An antibody Fv against a Nocardia cold-shock domain protein

The binder covered a face of a CSD domain-containing protein from Nocardia where β-strands display aromatic and small side chains, bordered by loops rich in charged residues and glycine. Every structure here was modeled, so each effect on binding is a prediction and none was measured.

Target: MKTGIVAWYDVKLGYGFIARGAGEKDLFVHFSGLADRDARIPVAGDAVVFDIEVGLRGPKAVNARILAGPGGEPQPAAVPERR

Starting Fv: VH: EVQLQESGPSLVKPSQTLSLTCSVTGDSVTSDDSSWIRKFPGNKLEYMGYIGLFGDTFYHPSLKSRISITRDTSKNQYYLQLNSVTTEDTATYYCARDRGFYWGQGTSVTVSS VL: DIVLTQSPATLSVTPGDSVSLSCRASQSVRFMLHWYQQKSHESPRLLIKYVTLSQSGIPSRFSGSGSGTDFTLSINSVETEDFGMYFCQQRNPKSATFGGGTKLEIK

Co-folded model of the target and the binder:
């Protein structure tokens, strides 16, 4: 699990970038890599946690979850009491 | 190690099209936003625009009528075309990768009769 | 659209002095502000990204601060190798601009 801050995310383009620490390249994140996409879309300044996979265009964030930020905290997932 | 190298003419006549190439090594051209930046005499920098991972483009509003940024993934290169140049387009041109903050070494272009 | 105004345009100092370089944005760029150094005959060198994040190999005498519209690059105890041009940059999906630069020169 890695952490970073959303640099920007564009809803029309369906992707954005996560700012990381000193010396690290900004990390690509596609809409499909957003774990919280049903609750809300990330905005600049959101703190996120994620894993990294290597895709066709290089490294990308996957399973990215919003921890906190100006867009607010994501709502908890519905209780999984289903059959 | 990511490396960027600009190439193209050093002299272009007014009204012609300036065409520059950026050759990328150590990274795929599609793995970062690929931009062009120029430095005028007098040390002013201008961000000209970029081509994104999926081929989306952004151009500086003052240039958008005459600029084109394209790429060729098979050659791992991206390109600048600037149409209808004038002497005010005389500058050092840099290619850059915005997410990694990498810069080429720059190529000097003079627009003169 | 977004204008970055750097001041002063020129800063003449003696090695050992501590200085601050200002960058003001015409509207908020939040934390999307970066600082570059450019010495004669070199490409711009990234010093600090996202206001405060110093890059590997950058001397600790460089630091960044600010938010929103007002940003500062601080250099504690300027060394002779620090003379040159300094630029701030903001970069957003639909806006990317540089400041006019501050020239740091020997007094």
């Amino acid at each position: 699990m890695k952490t970073g801050i959303v640099a920007w995310y564009d809803v029309k383009l369906g992707y954005g970038f996560i700012a990381r620490g000193a010396g690290e390249k900004d990390l690509f994140v596609h809409f499909s890599g957003l774990a919280d996409r049903d609750a809300r879309i990330p905005v600049a300044g959101d703190a996120v946690v994620f894993d990294i996979e290597v895709g066709l265009r290089g490294p990308k964030a996957v399973n990215a979850r919003i921890l906190a930020g100006p867009g607010g905290e994501p709502q908890p997932a519905a209780v999984p009491e289903r059959r | 190690e990511v490396q960027l190298q600009e190439s193209g003419p050093s002299l272009v006549k007014p009204s012609q099209t300036l065409s520059l190439t950026c050759s990328v090594t150590g990274d795929s051209v599609t793995s970062d936003d690929s931009s062009w930046i120029r430095k005028f005499p007098g040390n002013k920098l201008e961000y000209m625009g970029y081509i994104g991972l999926f081929g989306d483009t952004f151009y500086h509003p003052s240039l958008k009528s005459r600029i084109s940024i394209t790429r060729d993934t098979s050659k791992n290169q991206y390109y600048l075309q600037l149409n209808s140049v004038t002497t005010e387009d005389t500058a050092t041109y840099y290619c850059a990768r915005d997410r990694g903050f990498y810069w080429g070494q720059g190529t000097s272009v003079t627009v003169s009769s | 659209d977004i204008v970055l105004t750097q001041s002063p345009a020129t800063l003449s100092v003696t090695p050992g002095d501590s200085v601050s370089l200002s960058c003001r944005a015409s509207q908020s760029v939040r934390f999307m502000l970066h600082w570059y150094q450019q010495k004669s005959h070199e490409s711009p060198r990234l010093l600090i990204k996202y206001v405060t994040l110093s890059q590997s190999g950058i001397p600790s005498r460089f630091s960044g601060s600010g938010s929103g519209t007002d940003f500062t690059l601080s250099i504690n105890s300027v060394e002779t190798e620090d003379f040159g041009m300094y630029f701030c940059q903001q970069r957003n999906p639909k806006s990317a601009t540089f400041g006019g630069g501050t020239k740091l020169e020997i007094k």

Binder residues are labeled VH or VL, and unlabeled residues belong to the target. Numbering runs sequentially along each chain and follows no antibody scheme. Each variant was compared with the parent sequence, meaning the best design up to that point.

1. VH Leu53Tyr/Arg99Ser/Gly100His with VL Lys49Asp sharply decreased predicted affinity. In the parent, VH Arg99 lay against Phe17 and Lys25 and formed a salt bridge with Asp26, while VL Lys49 hydrogen-bonded to the backbone of Gly21 and Glu24. VH Leu53 rested on Phe17 and Phe28, and VH Gly100 grazed Lys25. The variant could not be placed reliably on the target. Removing positive charges near Asp26 and Glu24 may have hurt, but no single mutation could be blamed.

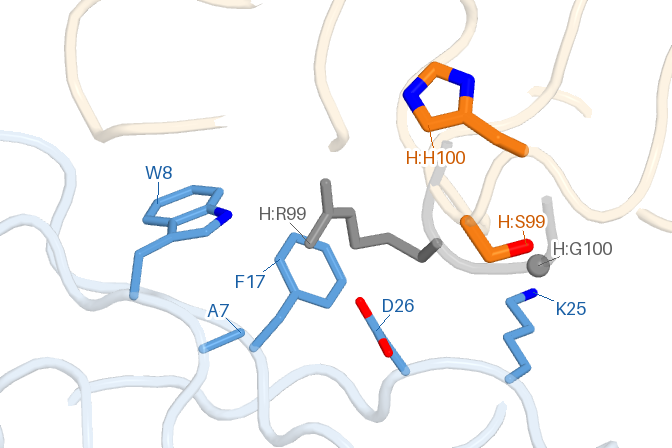
VH Arg99Ser/Gly100His laid onto the parent's pose near Phe17, Lys25 and Asp26, with old side chains in gray, new ones in orange and target residues in blue. Throughout, dashed lines are the polar contacts of just the one model drawn; a bond that most other predictions lack is treated as absent in the text.

2. VH Ser31Gly left predicted affinity essentially unchanged. This CDR-H1 serine had hydrogen-bonded to Lys25 through both its side chain and its backbone. Glycine kept the backbone bond, suggesting that the hydroxyl contributed little. The parent was retained.

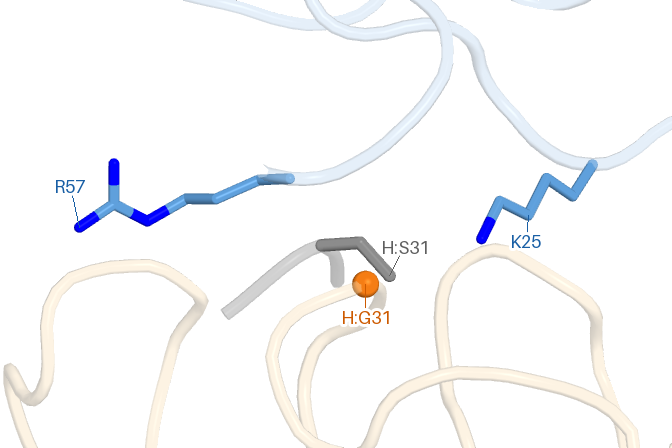
VH Ser31Gly beside Lys25 and Arg57.

3. VL Lys49Trp was predicted to weaken binding greatly. Although a framework residue, the lysine reached the loop backbone at Gly21 and Glu24. With tryptophan, no dependable binding mode emerged. A rigid, bulky ring probably could not replace a flexible, charged hydrogen-bond donor against backbone carbonyls.

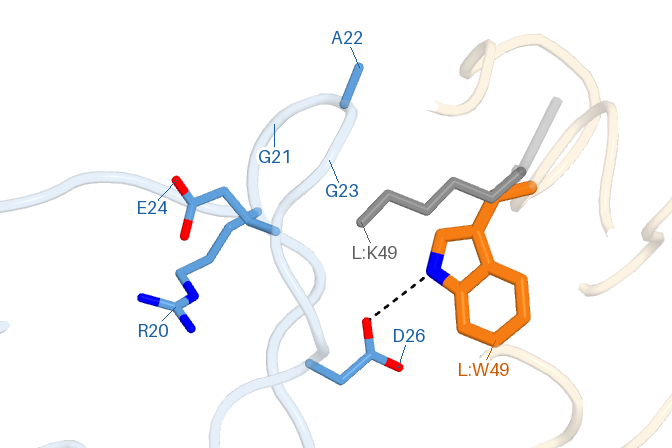
VL Lys49Trp beside the loop from Arg20 to Glu24, and Asp26.

4. With VH Thr30Trp/Phe54Ile/Arg99Tyr and VL Phe31Gln, predicted affinity fell steeply. VH Thr30 had touched Arg57, VH Phe54 had nestled against Tyr15, Phe28 and Arg57, and VL Phe31 had covered Ile5, Ala44 and Gly45. The variant's position was uncertain. It gave up aromatic rings on both chains as well as the charge that VH Arg99 offered Asp26, and any of these losses could have mattered.

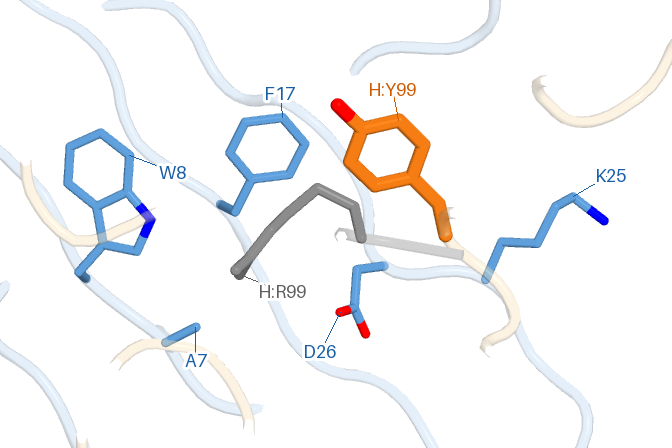
VH Arg99Tyr near Trp8, Phe17, Lys25 and Asp26.

5. VH Thr30Asp/Ser31Gln/Phe101Tyr plus VL Tyr50Phe also produced a large decrease in predicted affinity. VL Tyr50 in CDR-L2 had lain over Ala7, Ala19 and Asp26 and hydrogen-bonded to Asp26, a bond that phenylalanine cannot supply. However, the VH mutations altered residues touching Arg57, Lys25 and, faintly, Asp26. Without a trustworthy model of the complex, the missing hydroxyl remained only a suspect.

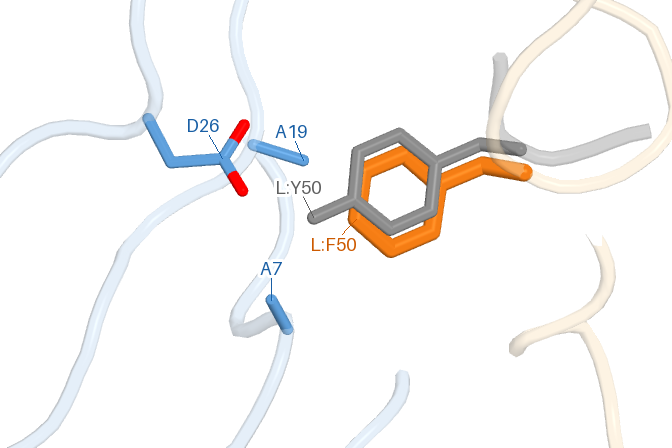
VL Tyr50Phe near Ala7, Ala19 and Asp26.

6. VL Tyr50Thr on its own was predicted to weaken binding severely, and the Fv no longer docked convincingly. Threonine has a hydroxyl but is probably too short to cover Ala7 and Ala19 while reaching Asp26. Small target side chains leave room that a broad ring can fill.

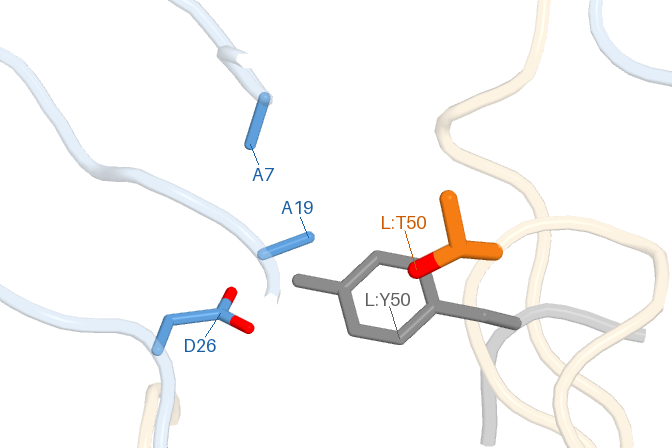
VL Tyr50Thr near Ala7, Ala19 and Asp26.

7. Predicted affinity decreased with VH Arg99Val. The CDR-H3 arginine had combined a long stalk against Phe17 and Lys25, a charged tip paired with Asp26, and a backbone hydrogen bond to that same aspartate. Valine gave no reliable pose. Like the serine and tyrosine tried in combinations, it lacks a flexible, positively charged side chain, which may be what this site needs.

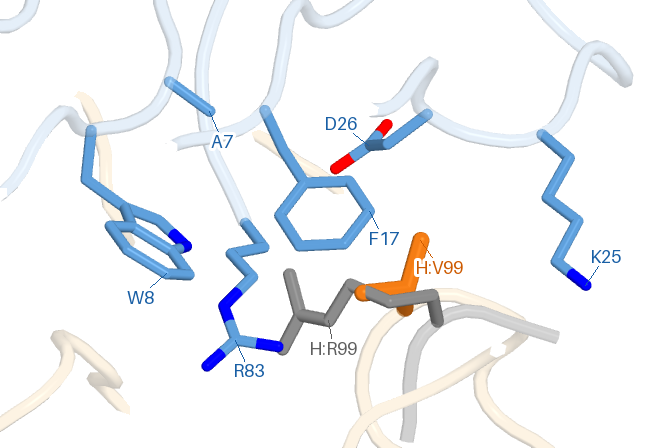
VH Arg99Val near Trp8, Phe17, Lys25 and Asp26.

8. VL Met32Asn increased predicted affinity. The CDR-L1 methionine had simply leaned on Ala7, whereas asparagine hydrogen-bonded to its backbone. An exposed strand backbone offers polar partners even where the side chain is nonpolar, and satisfying one probably explains the gain. This variant became the parent sequence.

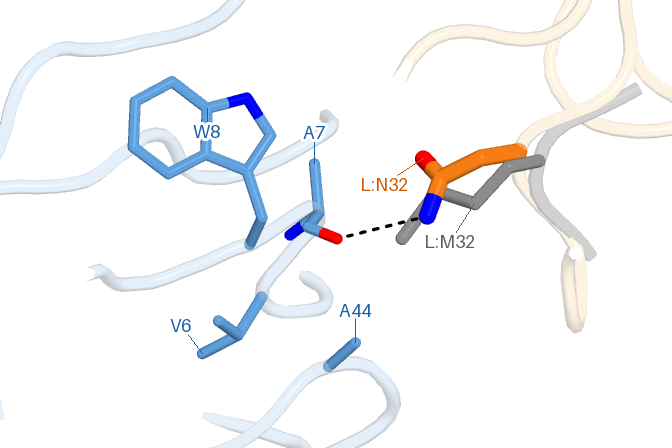
VL Met32Asn near Val6, Ala7, Trp8 and Ala44.

9. Combining VH Asp27Trp/Arg99Val/Gly100Lys with VL Tyr50Gln was predicted to weaken binding drastically, and left the complex poorly defined. It removed the groups that had bridged VH Asp27 to Lys25 and tied VH Arg99 and VL Tyr50 to Asp26. The new VH Lys100, placed where glycine had brushed Lys25, evidently did not compensate. Individual effects could not be separated, though the valine had already been unfavorable alone.

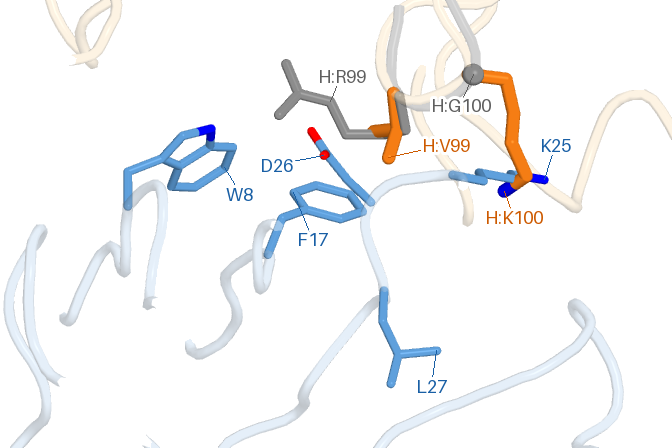
VH Arg99Val/Gly100Lys laid onto the parent's pose near Phe17, Lys25 and Asp26.

10. VH Asp33Ile/Leu53Tyr together with VL Arg30Asn/Leu53Gln raised predicted affinity. VH Asp33 had scarcely reached Phe17, but isoleucine packed against both Trp8 and Phe17, a natural match for exposed rings. In CDR-H2, VH Tyr53 kept the leucine's contacts with Phe17 and Phe28 and its backbone bond to Arg57, adding packing on Tyr15 and Arg57 and a backbone bond to Tyr15. VL Asn30 preserved the arginine's bond to the Ala44 backbone. VL Gln53 bonded to the backbone of Arg20 and Ala22, where leucine had only skimmed Arg20. Nearby, VH Ser31 traded its side-chain bond with Lys25 for one to the Arg57 backbone, VH Asp32 paired with Lys25, and VH Phe54 reached His30. All four mutations were carried forward and shared the credit. VH Leu53Tyr had also appeared in variant 1, a reminder that a poor combination can contain a usable mutation.

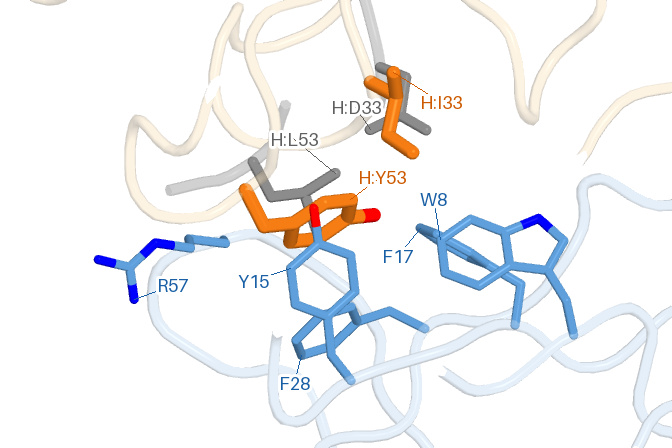
VH Asp33Ile/Leu53Tyr among Trp8, Tyr15, Phe17, Phe28 and Arg57.

11. VL Lys49Arg made no appreciable difference to predicted affinity. Arginine maintained the hydrogen bonds to the Gly21 and Glu24 backbone but lost the contacts that lysine now made with Ala22. Set beside the tryptophan and aspartate variants, this suggested that a long, positive donor was the important feature. Lysine stayed.

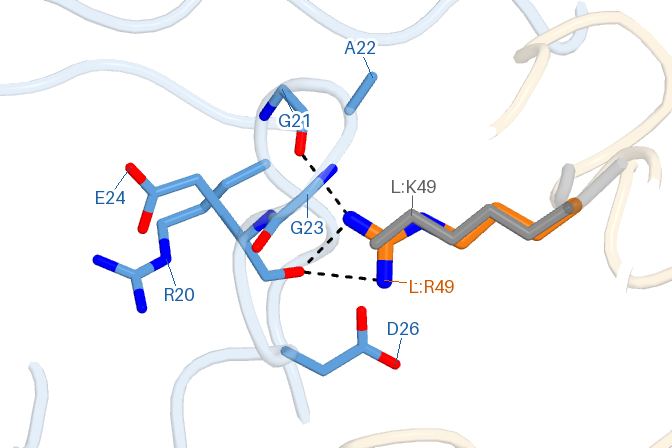
VL Lys49Arg beside the loop from Arg20 to Glu24, and Asp26.

12. A large drop in predicted affinity followed VL Tyr50Met. No credible complex was obtained to replace the one in which tyrosine covered Ala7 and Ala19 and bonded to Asp26. Methionine is sizable and hydrophobic but has neither ring nor hydroxyl. Every substitution tried here lacked at least one of these, so the site may need both.

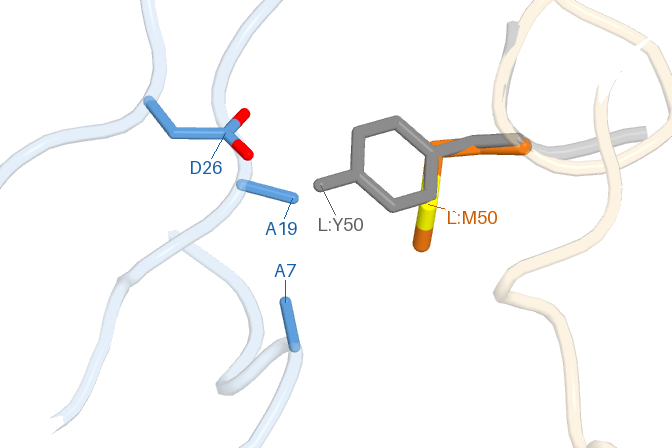
VL Tyr50Met laid onto the parent's pose near Ala7, Ala19 and Asp26.

13. VL Ser54Ala was predicted neither to strengthen nor to weaken binding noticeably. Serine and alanine both made only glancing contact with Ala22, as expected at the fringe of an interface. The mutation was not kept.

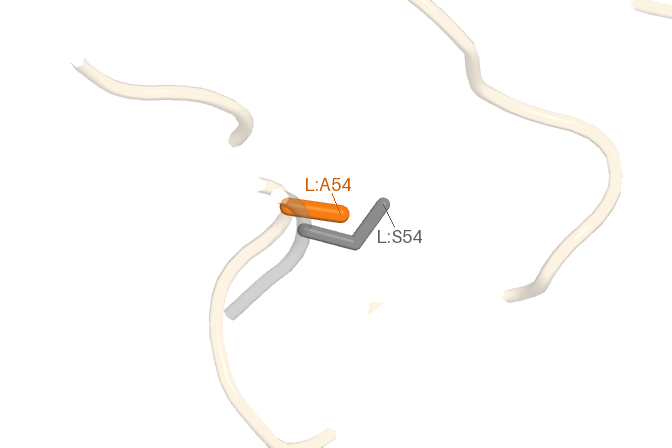
VL Ser54Ala, with no target residue close enough to be drawn.

14. VH Asp98Glu was predicted to strengthen binding. The CDR-H3 aspartate had no steady target contact, and the longer glutamate only just reached Phe17 and Asp26. Elsewhere, VH Ile33 gained Tyr15 and VH Tyr102 settled against Lys25. Meanwhile, Lys25 lost its salt bridge with VH Asp27, backbone bond with VH Ser31 and packing with VH Asp32, and came near the like charge of VH Arg99. These mixed shifts did not clearly explain the gain. The variant became the parent sequence.

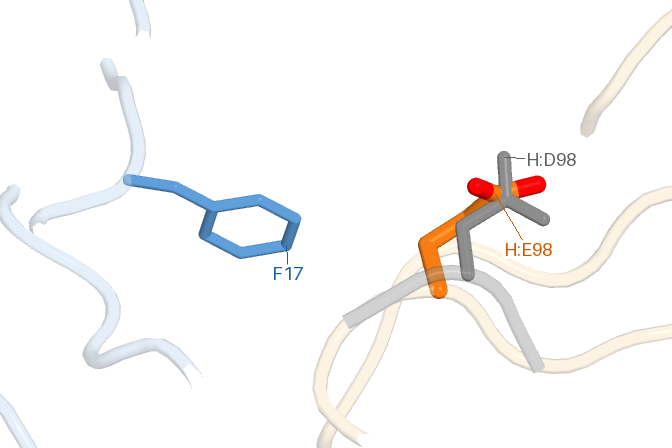
VH Asp98Glu near Phe17.

15. VH Tyr53Ile/Glu98Asp with VL Asn32Met/Gln53Leu lowered predicted affinity considerably. VH Ile53 still packed on Tyr15, Phe17 and Phe28 but lost Arg57. The other mutations restored starting residues: VH Asp98 withdrew from the target, while VL Met32 and VL Leu53 merely touched Ala7 and Ala22 without bonding to their backbone. The return of the VH Asp27 salt bridge to Lys25 did not make up for this. The result agreed with the earlier gains without isolating any mutation, and the parent was retained.

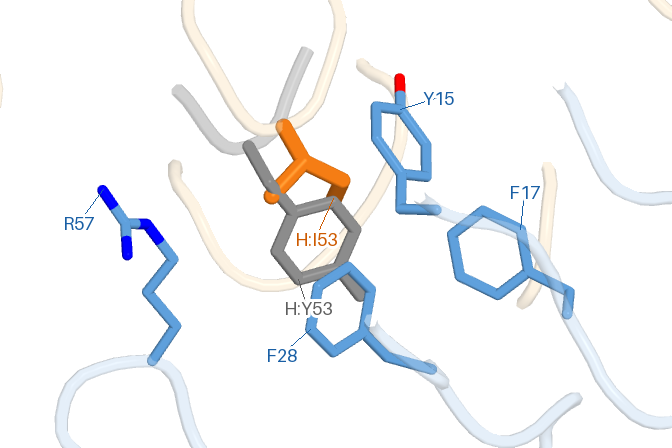
VH Tyr53Ile among Tyr15, Phe17, Phe28 and Arg57.

The best design was variant 14, carrying VH Asp33Ile/Leu53Tyr/Asp98Glu and VL Arg30Asn/Met32Asn/Leu53Gln. Its interface was modeled with confidence, and its predicted affinity was far higher than that of the starting Fv.

Final Fv: VH: EVQLQESGPSLVKPSQTLSLTCSVTGDSVTSDISSWIRKFPGNKLEYMGYIGYFGDTFYHPSLKSRISITRDTSKNQYYLQLNSVTTEDTATYYCARERGFYWGQGTSVTVSS VL: DIVLTQSPATLSVTPGDSVSLSCRASQSVNFNLHWYQQKSHESPRLLIKYVTQSQSGIPSRFSGSGSGTDFTLSINSVETEDFGMYFCQQRNPKSATFGGGTKLEIK

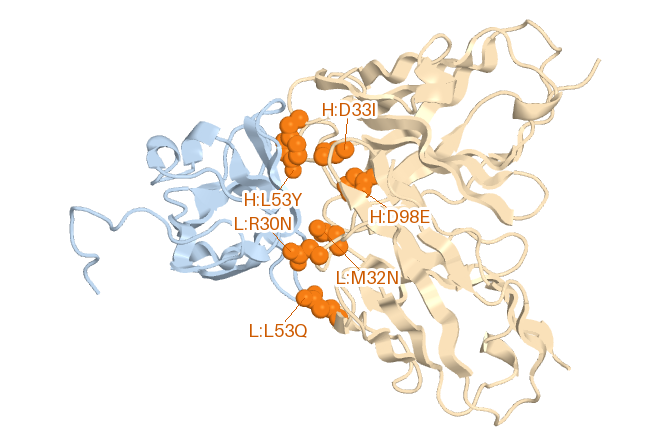
The final complex, with the target in pale blue, the binder in pale orange and side chains that differ from the start as orange spheres.

For this target, the predictions favored hydrophobic and aromatic side chains over Trp8, Tyr15, Phe17 and Phe28, supplied by VH Ile33, Tyr53 and Phe54, with VL Phe31 covering the strand from Ile5 to Ala7. Around Asp26 they favored VL Tyr50 and VH Arg99, although in the final model the arginine bonded to that residue's backbone and VL Arg91 provided the salt bridge. Exposed target backbone suited polar partners: asparagine at VL 32 for Ala7, lysine or arginine at VL 49 for Gly21 and Glu24, and, less certainly, glutamine at VL 53 for Ala22. Glutamate was preferred to aspartate at VH 98 for unclear reasons, while VH 31 and VL 54 tolerated smaller residues. The changes to avoid were replacing VL Tyr50, swapping VH Arg99 for an uncharged residue, and putting a bulky ring at VL 49.